The target is a thioesterase domain-containing protein from unclassified Elusimicrobiota.

Target sequence: MRRGGVPKSAAIPDKSLFKVRVPIQVRFRDTDAMGHINNAVYLSYLELARVRYFAAVADFKDHRDISFILARVEIDYRSPALLTDDLAVYIRTQSLGGAKFISEYLVLEEKTQRVVVTAETVQVCYDYERSAVTRLSPDLRAKIEALEGRKF

Starting minibinder sequence: SRREKDYRFIFGPVEARLRRYRDNGSEIIRARVTMTDFGDVSDYDADYLNPDPDAQLRIFQEAFRIALHRLH

This is the structural model for those sequences.
Amino acid sequence: MRRGGVPKSAAIPDKSLFKVRVPIQVRFRDTDAMGHINNAVYLSYLELARVRYFAAVADFKDHRDISFILARVEIDYRSPALLTDDLAVYIRTQSLGGAKFISEYLVLEEKTQRVVVTAETVQVCYDYERSAVTRLSPDLRAKIEALEGRKF
Amino acid sequence: SRREKDYRFIFGPVEARLRRYRDNGSEIIRARVTMTDFGDVSDYDADYLNPDPDAQLRIFQEAFRIALHRLH
């Protein structure tokens, strides 16, 4: 029997796959009336994780130095989190194409190792001067591969 | 019933899909928002396709907010 219609990408990745950990400072404004982190706020946590990831890869100054377009965001909401939870985002590159790359995320409550969110984003390399999709540069690919310790 | 319901809607240049499923006895909500490929974009407001990363994030966040609200 297939896993009750659960897609293959629904598997929880092993934390040991991730080289980059980004602690999250949860703010009161991040929570809803029930005290849970608002589901759309997680996209901001994922964005911060991408900024920190590419700072580790390529010494970017801030997120606006990144020449990527966000093409898809997928989030599995596995358990709610509270203001008092100790959250961290683990981020890695899942795959690289010619012009796009897929990032994978694991959001944990660190005291318990409870899985709060698993997520995936697709980004497309973009040349703002040409207003066009462009190839992932060989230099950036090599830097990503060095950080991940693998070839894509 | 709450088994494997798929919800779809279009919000500007993006499509949202929502699905409920169970994994190890827990109910999981999957939300996916996808932007139309550049080659297929024709009539949407340039602000939806603005390459400014902050504007793109806001489009995705609003799509998530609307989609998840409609799940109820």

Every structure and every effect on binding described here is predicted by computation, not measured.

Problem: What does p.Ala31Ser do in the binder's third strand?

Solution: It brings a large predicted loss. The backbone hydrogen bond to target Ile75 survives, but binder Tyr21, Pro51 and Phe64 lose contacts with target Arg78, Tyr128 and Tyr77, respectively. A polar hydroxyl may unsettle the packing here.

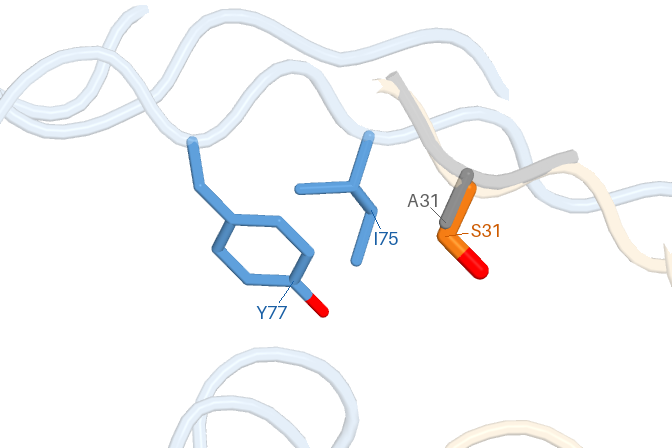
Position 31 with p.Ala31Ser and target Ile75 and Tyr77, showing the old side chain in gray, the new in orange and the target in blue. Here and below, any dashes link polar atoms that lie close in one sampled model; the text follows the consensus of the predictions, so the two can differ.

Problem: How does p.Pro51Glu + p.Asp54Asn fare?

Solution: This variant is expected to be a weaker binder. Asn54 removes a negative charge near target Glu47, but in the loop Glu51 gives up proline's packing and backbone hydrogen bond with target Tyr128. That cost may outweigh the relief, though neither mutation is tested alone.

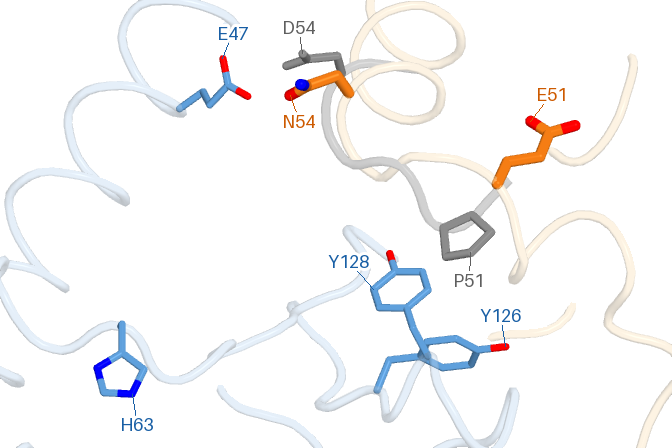
Mutations p.Pro51Glu + p.Asp54Asn with target Glu47, Tyr126 and Tyr128.

Problem: What follows from p.Val33Leu in the third strand?

Solution: It is predicted to weaken binding. Leucine keeps the backbone bond to target Val73 and adds packing there, yet binder Arg32 and Phe60 stop packing against target Glu74 and Ala71, respectively. The longer side chain may crowd its neighbors.

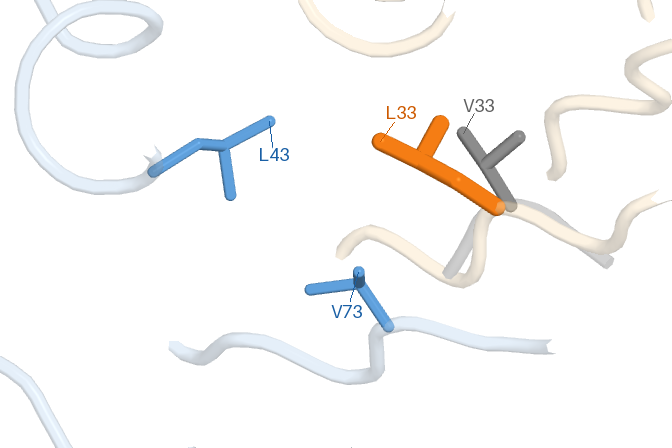
Mutation p.Val33Leu beside target Leu43 and Val73.

Problem: What happens with p.Tyr21Phe + p.Phe64Asn?

Solution: A large loss is predicted. On the second strand, Phe21 lacks the hydroxyl that bonded to target Asp76 and Arg78. On the helix, Asn64 trades packing against target Ala40, Leu43, Val73, Ile75 and Tyr77 for a hydrogen bond to Tyr77. Either could be responsible.

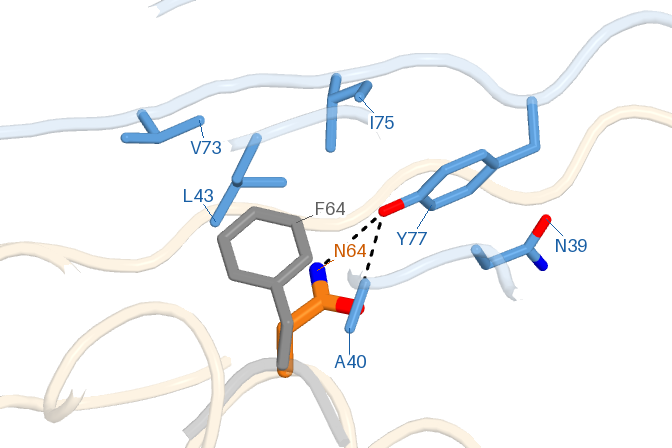
Mutation p.Phe64Asn among target Leu43, Val73, Ile75 and Tyr77.

Problem: How does p.Glu4Asn + p.Asp23Ile compare?

Solution: Predicted binding is about unchanged, so the starting design remains the reference. Asn4 drops a hydrogen bond to target Gly5, and Ile23 exchanges a salt bridge with target Arg78 for packing on target Ala10. The old contacts seem dispensable, or the new one compensates.

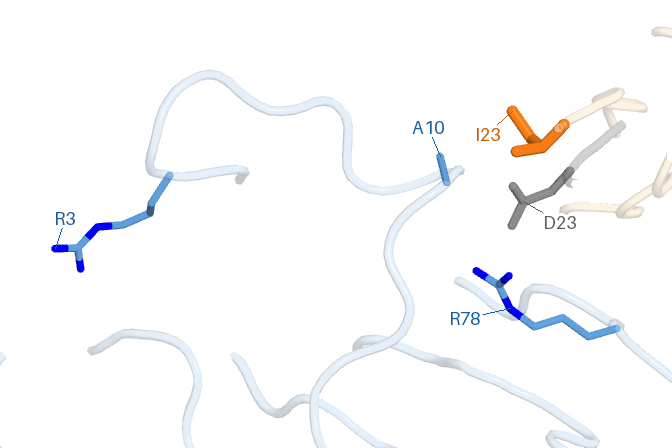
Mutation p.Asp23Ile near target Ala10 and Arg78.

Problem: What is the effect of p.Ile29Thr?

Solution: It is predicted to make little difference and is not kept. This strand position meets target Tyr77 through a backbone hydrogen bond, which threonine, also beta-branched, preserves.

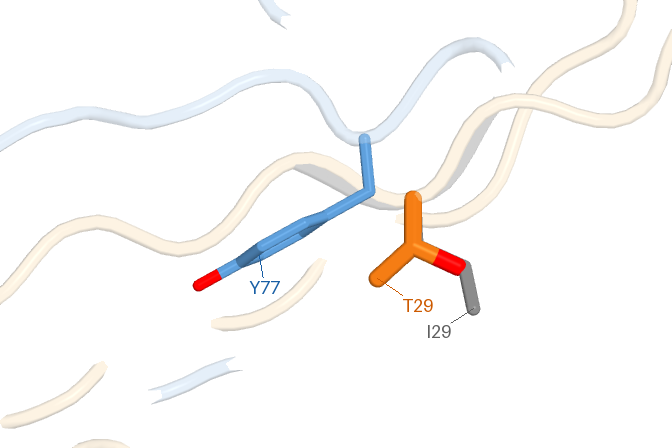
Mutation p.Ile29Thr opposite target Tyr77.

Problem: What comes of p.Ile28Ala + p.Arg30Tyr, both in the third strand?

Solution: The variant is expected to be a much weaker binder, and it cannot be placed reliably on the target. Ile28 lay against target Asp76 and Arg78, while Arg30 formed salt bridges with target Glu74 and Asp76. Losing bulk, charge or both could explain this.

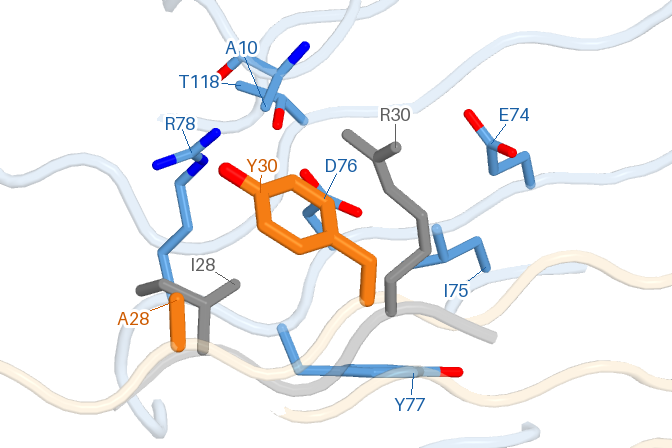
Mutations p.Ile28Ala + p.Arg30Tyr laid onto the earlier design's pose, with target Glu74, Asp76 and Arg78.

Problem: And p.Ile28Ser by itself?

Solution: Again there is a large predicted loss, with no trustworthy bound arrangement. Arg30 is intact, so changing position 28 suffices. Small serine probably cannot replace isoleucine's packing along target Asp76 and Arg78.

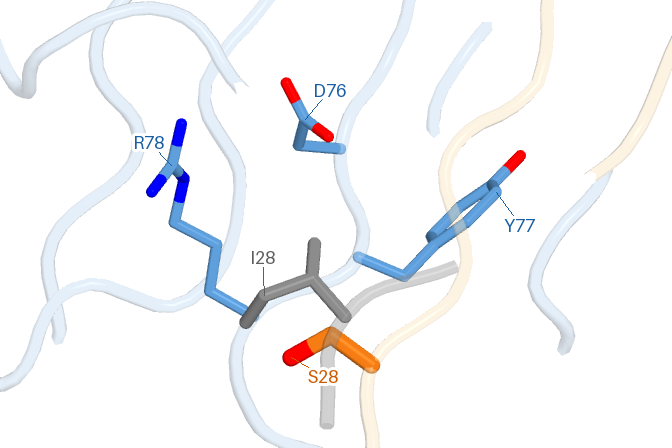
Mutation p.Ile28Ser beside target Asp76, Tyr77 and Arg78.

Problem: Where does p.Tyr21Phe + p.Met35Phe lead?

Solution: It leads to a predicted loss. Phe35 retains methionine's backbone bond and packing with target Ala71, whereas Phe21 loses the hydrogen bonds to target Asp76 and Arg78 and only grazes the surface. The missing hydroxyl is the likelier cause, but it is not isolated.

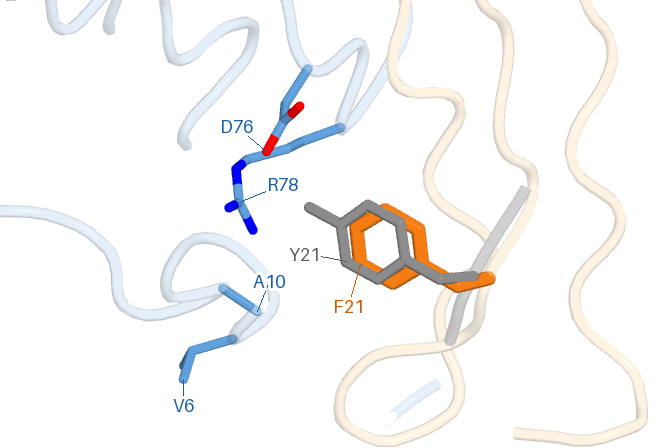
Mutation p.Tyr21Phe near target Asp76 and Arg78.

Problem: What does p.Gln56Arg + p.Arg65Thr do on the helix?

Solution: It is predicted to strengthen binding and becomes the reference. Arg56 keeps glutamine's packing on target Ile69 and its bond to the backbone of target Leu70, and now packs on Leu70 too. Thr65 largely withdraws from target Ala40, while binder Arg30 gains a bond to the backbone of target Ser9. Arginine's reach may help, but the credit belongs to the pair.

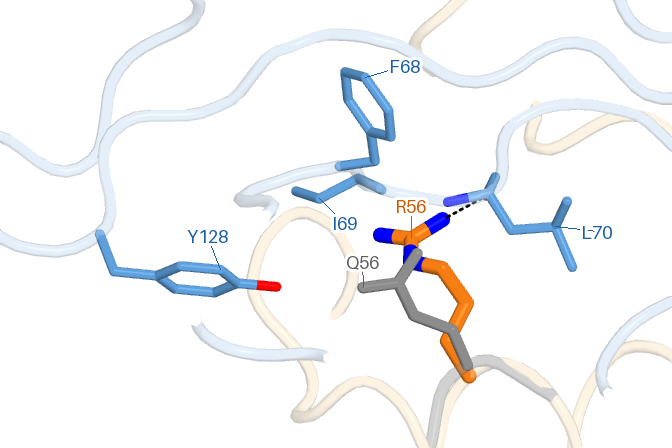
Mutation p.Gln56Arg beside target Ile69 and Leu70.

Problem: How does p.Val33Leu behave in this new reference?

Solution: Here the predicted loss is large. Leucine again adds packing on target Val73, but binder Phe64 loses that same partner and binder Leu68 leaves target Tyr77. Extra bulk on the strand may displace the helix.

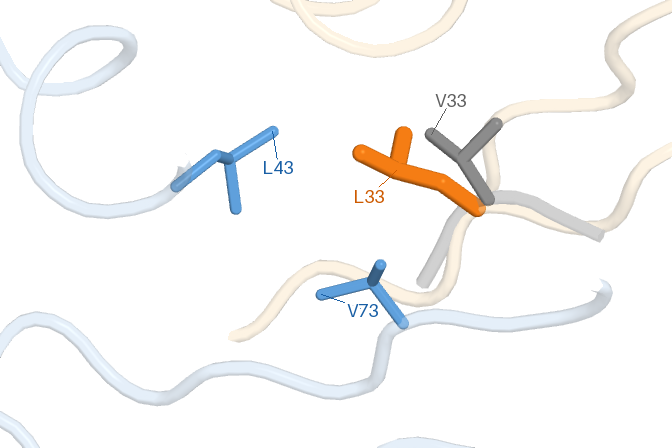
Mutation p.Val33Leu with target Leu43 and Val73.

Problem: What does p.Phe64Asn do alone?

Solution: It is predicted to weaken binding greatly, even with binder Tyr21 intact. The ring covered target Leu43, Val73, Ile75 and Tyr77. Asparagine's hydrogen bond to Tyr77 appears a poor substitute on so hydrophobic a patch.

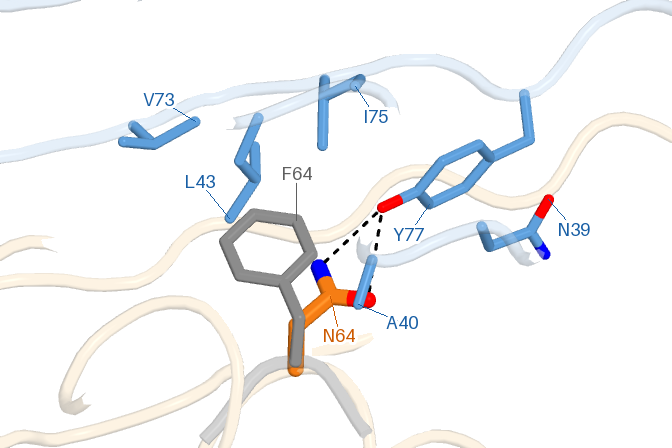
Mutation p.Phe64Asn facing target Leu43, Val73, Ile75 and Tyr77.

Problem: What about p.Leu68Asp, further along the helix?

Solution: A weaker binder is expected. Leucine rested against target Asn39 and Tyr77, while aspartate only hydrogen-bonds to Asn39. Nonpolar cover seems worth more here than a charged group that is costly to strip of water.

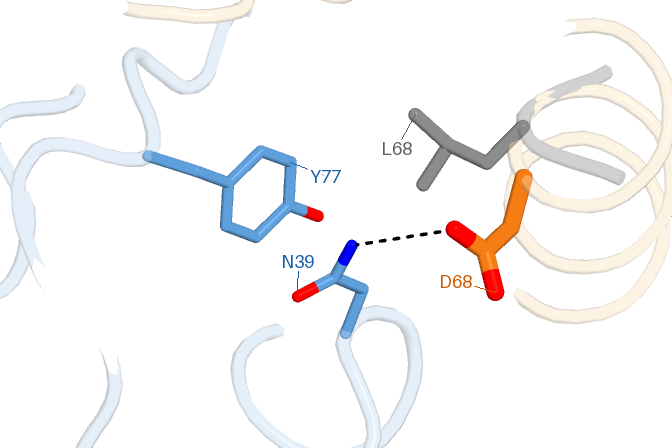
Mutation p.Leu68Asp near target Asn39 and Tyr77.

Problem: What results from p.Phe38Met in the loop after the third strand?

Solution: Predicted binding stays about level, and the reference keeps Phe38. Methionine packs on target Ala71 and Val124 as phenylalanine does, suggesting that a flexible hydrophobic chain can stand in for the ring.

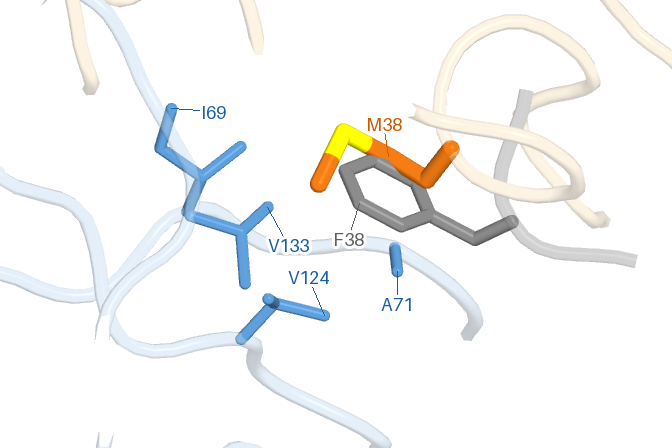
Mutation p.Phe38Met beside target Ala71 and Val124.

Problem: How does p.Arg56His fare?

Solution: The result is a large predicted loss. Histidine still touches target Ile69 but loses both packing and the backbone hydrogen bond with target Leu70. Glutamine and arginine each made that bond, so a long, flexible donor is probably needed.

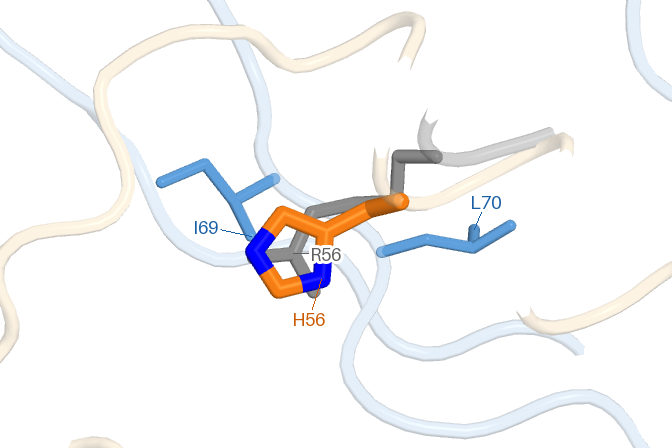
Mutation p.Arg56His with target Ile69 and Leu70.

Problem: What does p.Phe38Tyr do?

Solution: It gives a predicted gain and becomes the reference. Tyrosine keeps the packing on target Ala71 and Val124 and extends it to target Val122. No new hydrogen bond to the target appears, so broader coverage is the plausible explanation.

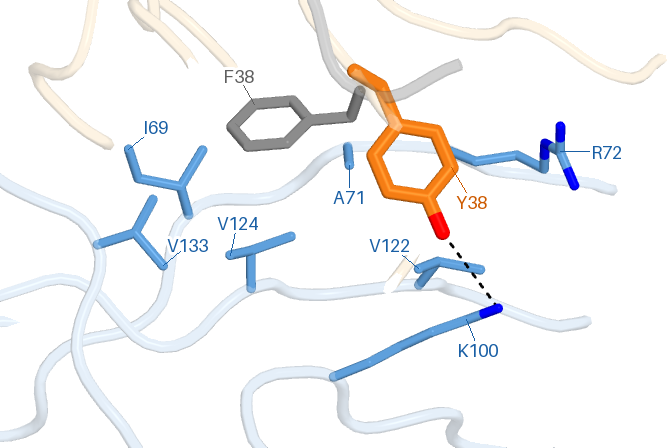
Mutation p.Phe38Tyr among target Ala71, Val122 and Val124.

The best design overall carries p.Phe38Tyr + p.Gln56Arg + p.Arg65Thr. It is expected to be a much stronger binder than the starting design, and its interface is modelled with confidence.

Final sequence: SRREKDYRFIFGPVEARLRRYRDNGSEIIRARVTMTDYGDVSDYDADYLNPDPDARLRIFQEAFTIALHRLH

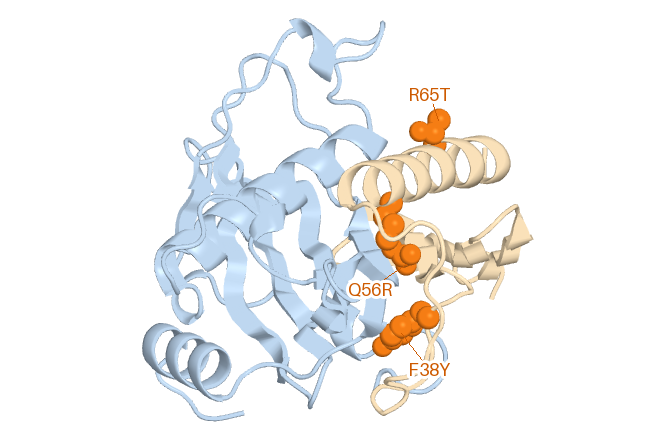
The final complex, with the target in pale blue, the binder in pale orange and side chains that differ from the start as orange spheres.

The predictions favor a binder whose strand pairs, through residues 29, 31, 33 and 35, with the target's backbone from Tyr77 to Ala71. Along that strand they favor compact, nonpolar Ala31 and Val33, and bulky Ile28 against target Asp76 and Arg78. Binder Arg30 and Arg32 complement the target's acidic Glu74, and Arg30 and Tyr21 engage its Asp76, though none of these is tested alone.

On the binder's helix, the predictions favor hydrophobic Phe64 and Leu68 over the target patch around Leu43, Val73, Ile75 and Tyr77, and a long donor such as Arg56 reaching the backbone of target Leu70. In the binder's loops they favor Tyr38 against target Ala71, Val122 and Val124 and, less certainly, Pro51 beside target Tyr128. They disfavor serine at binder positions 28 and 31, leucine at 33, histidine at 56, and trading the packing at 64 or 68 for a hydrogen bond.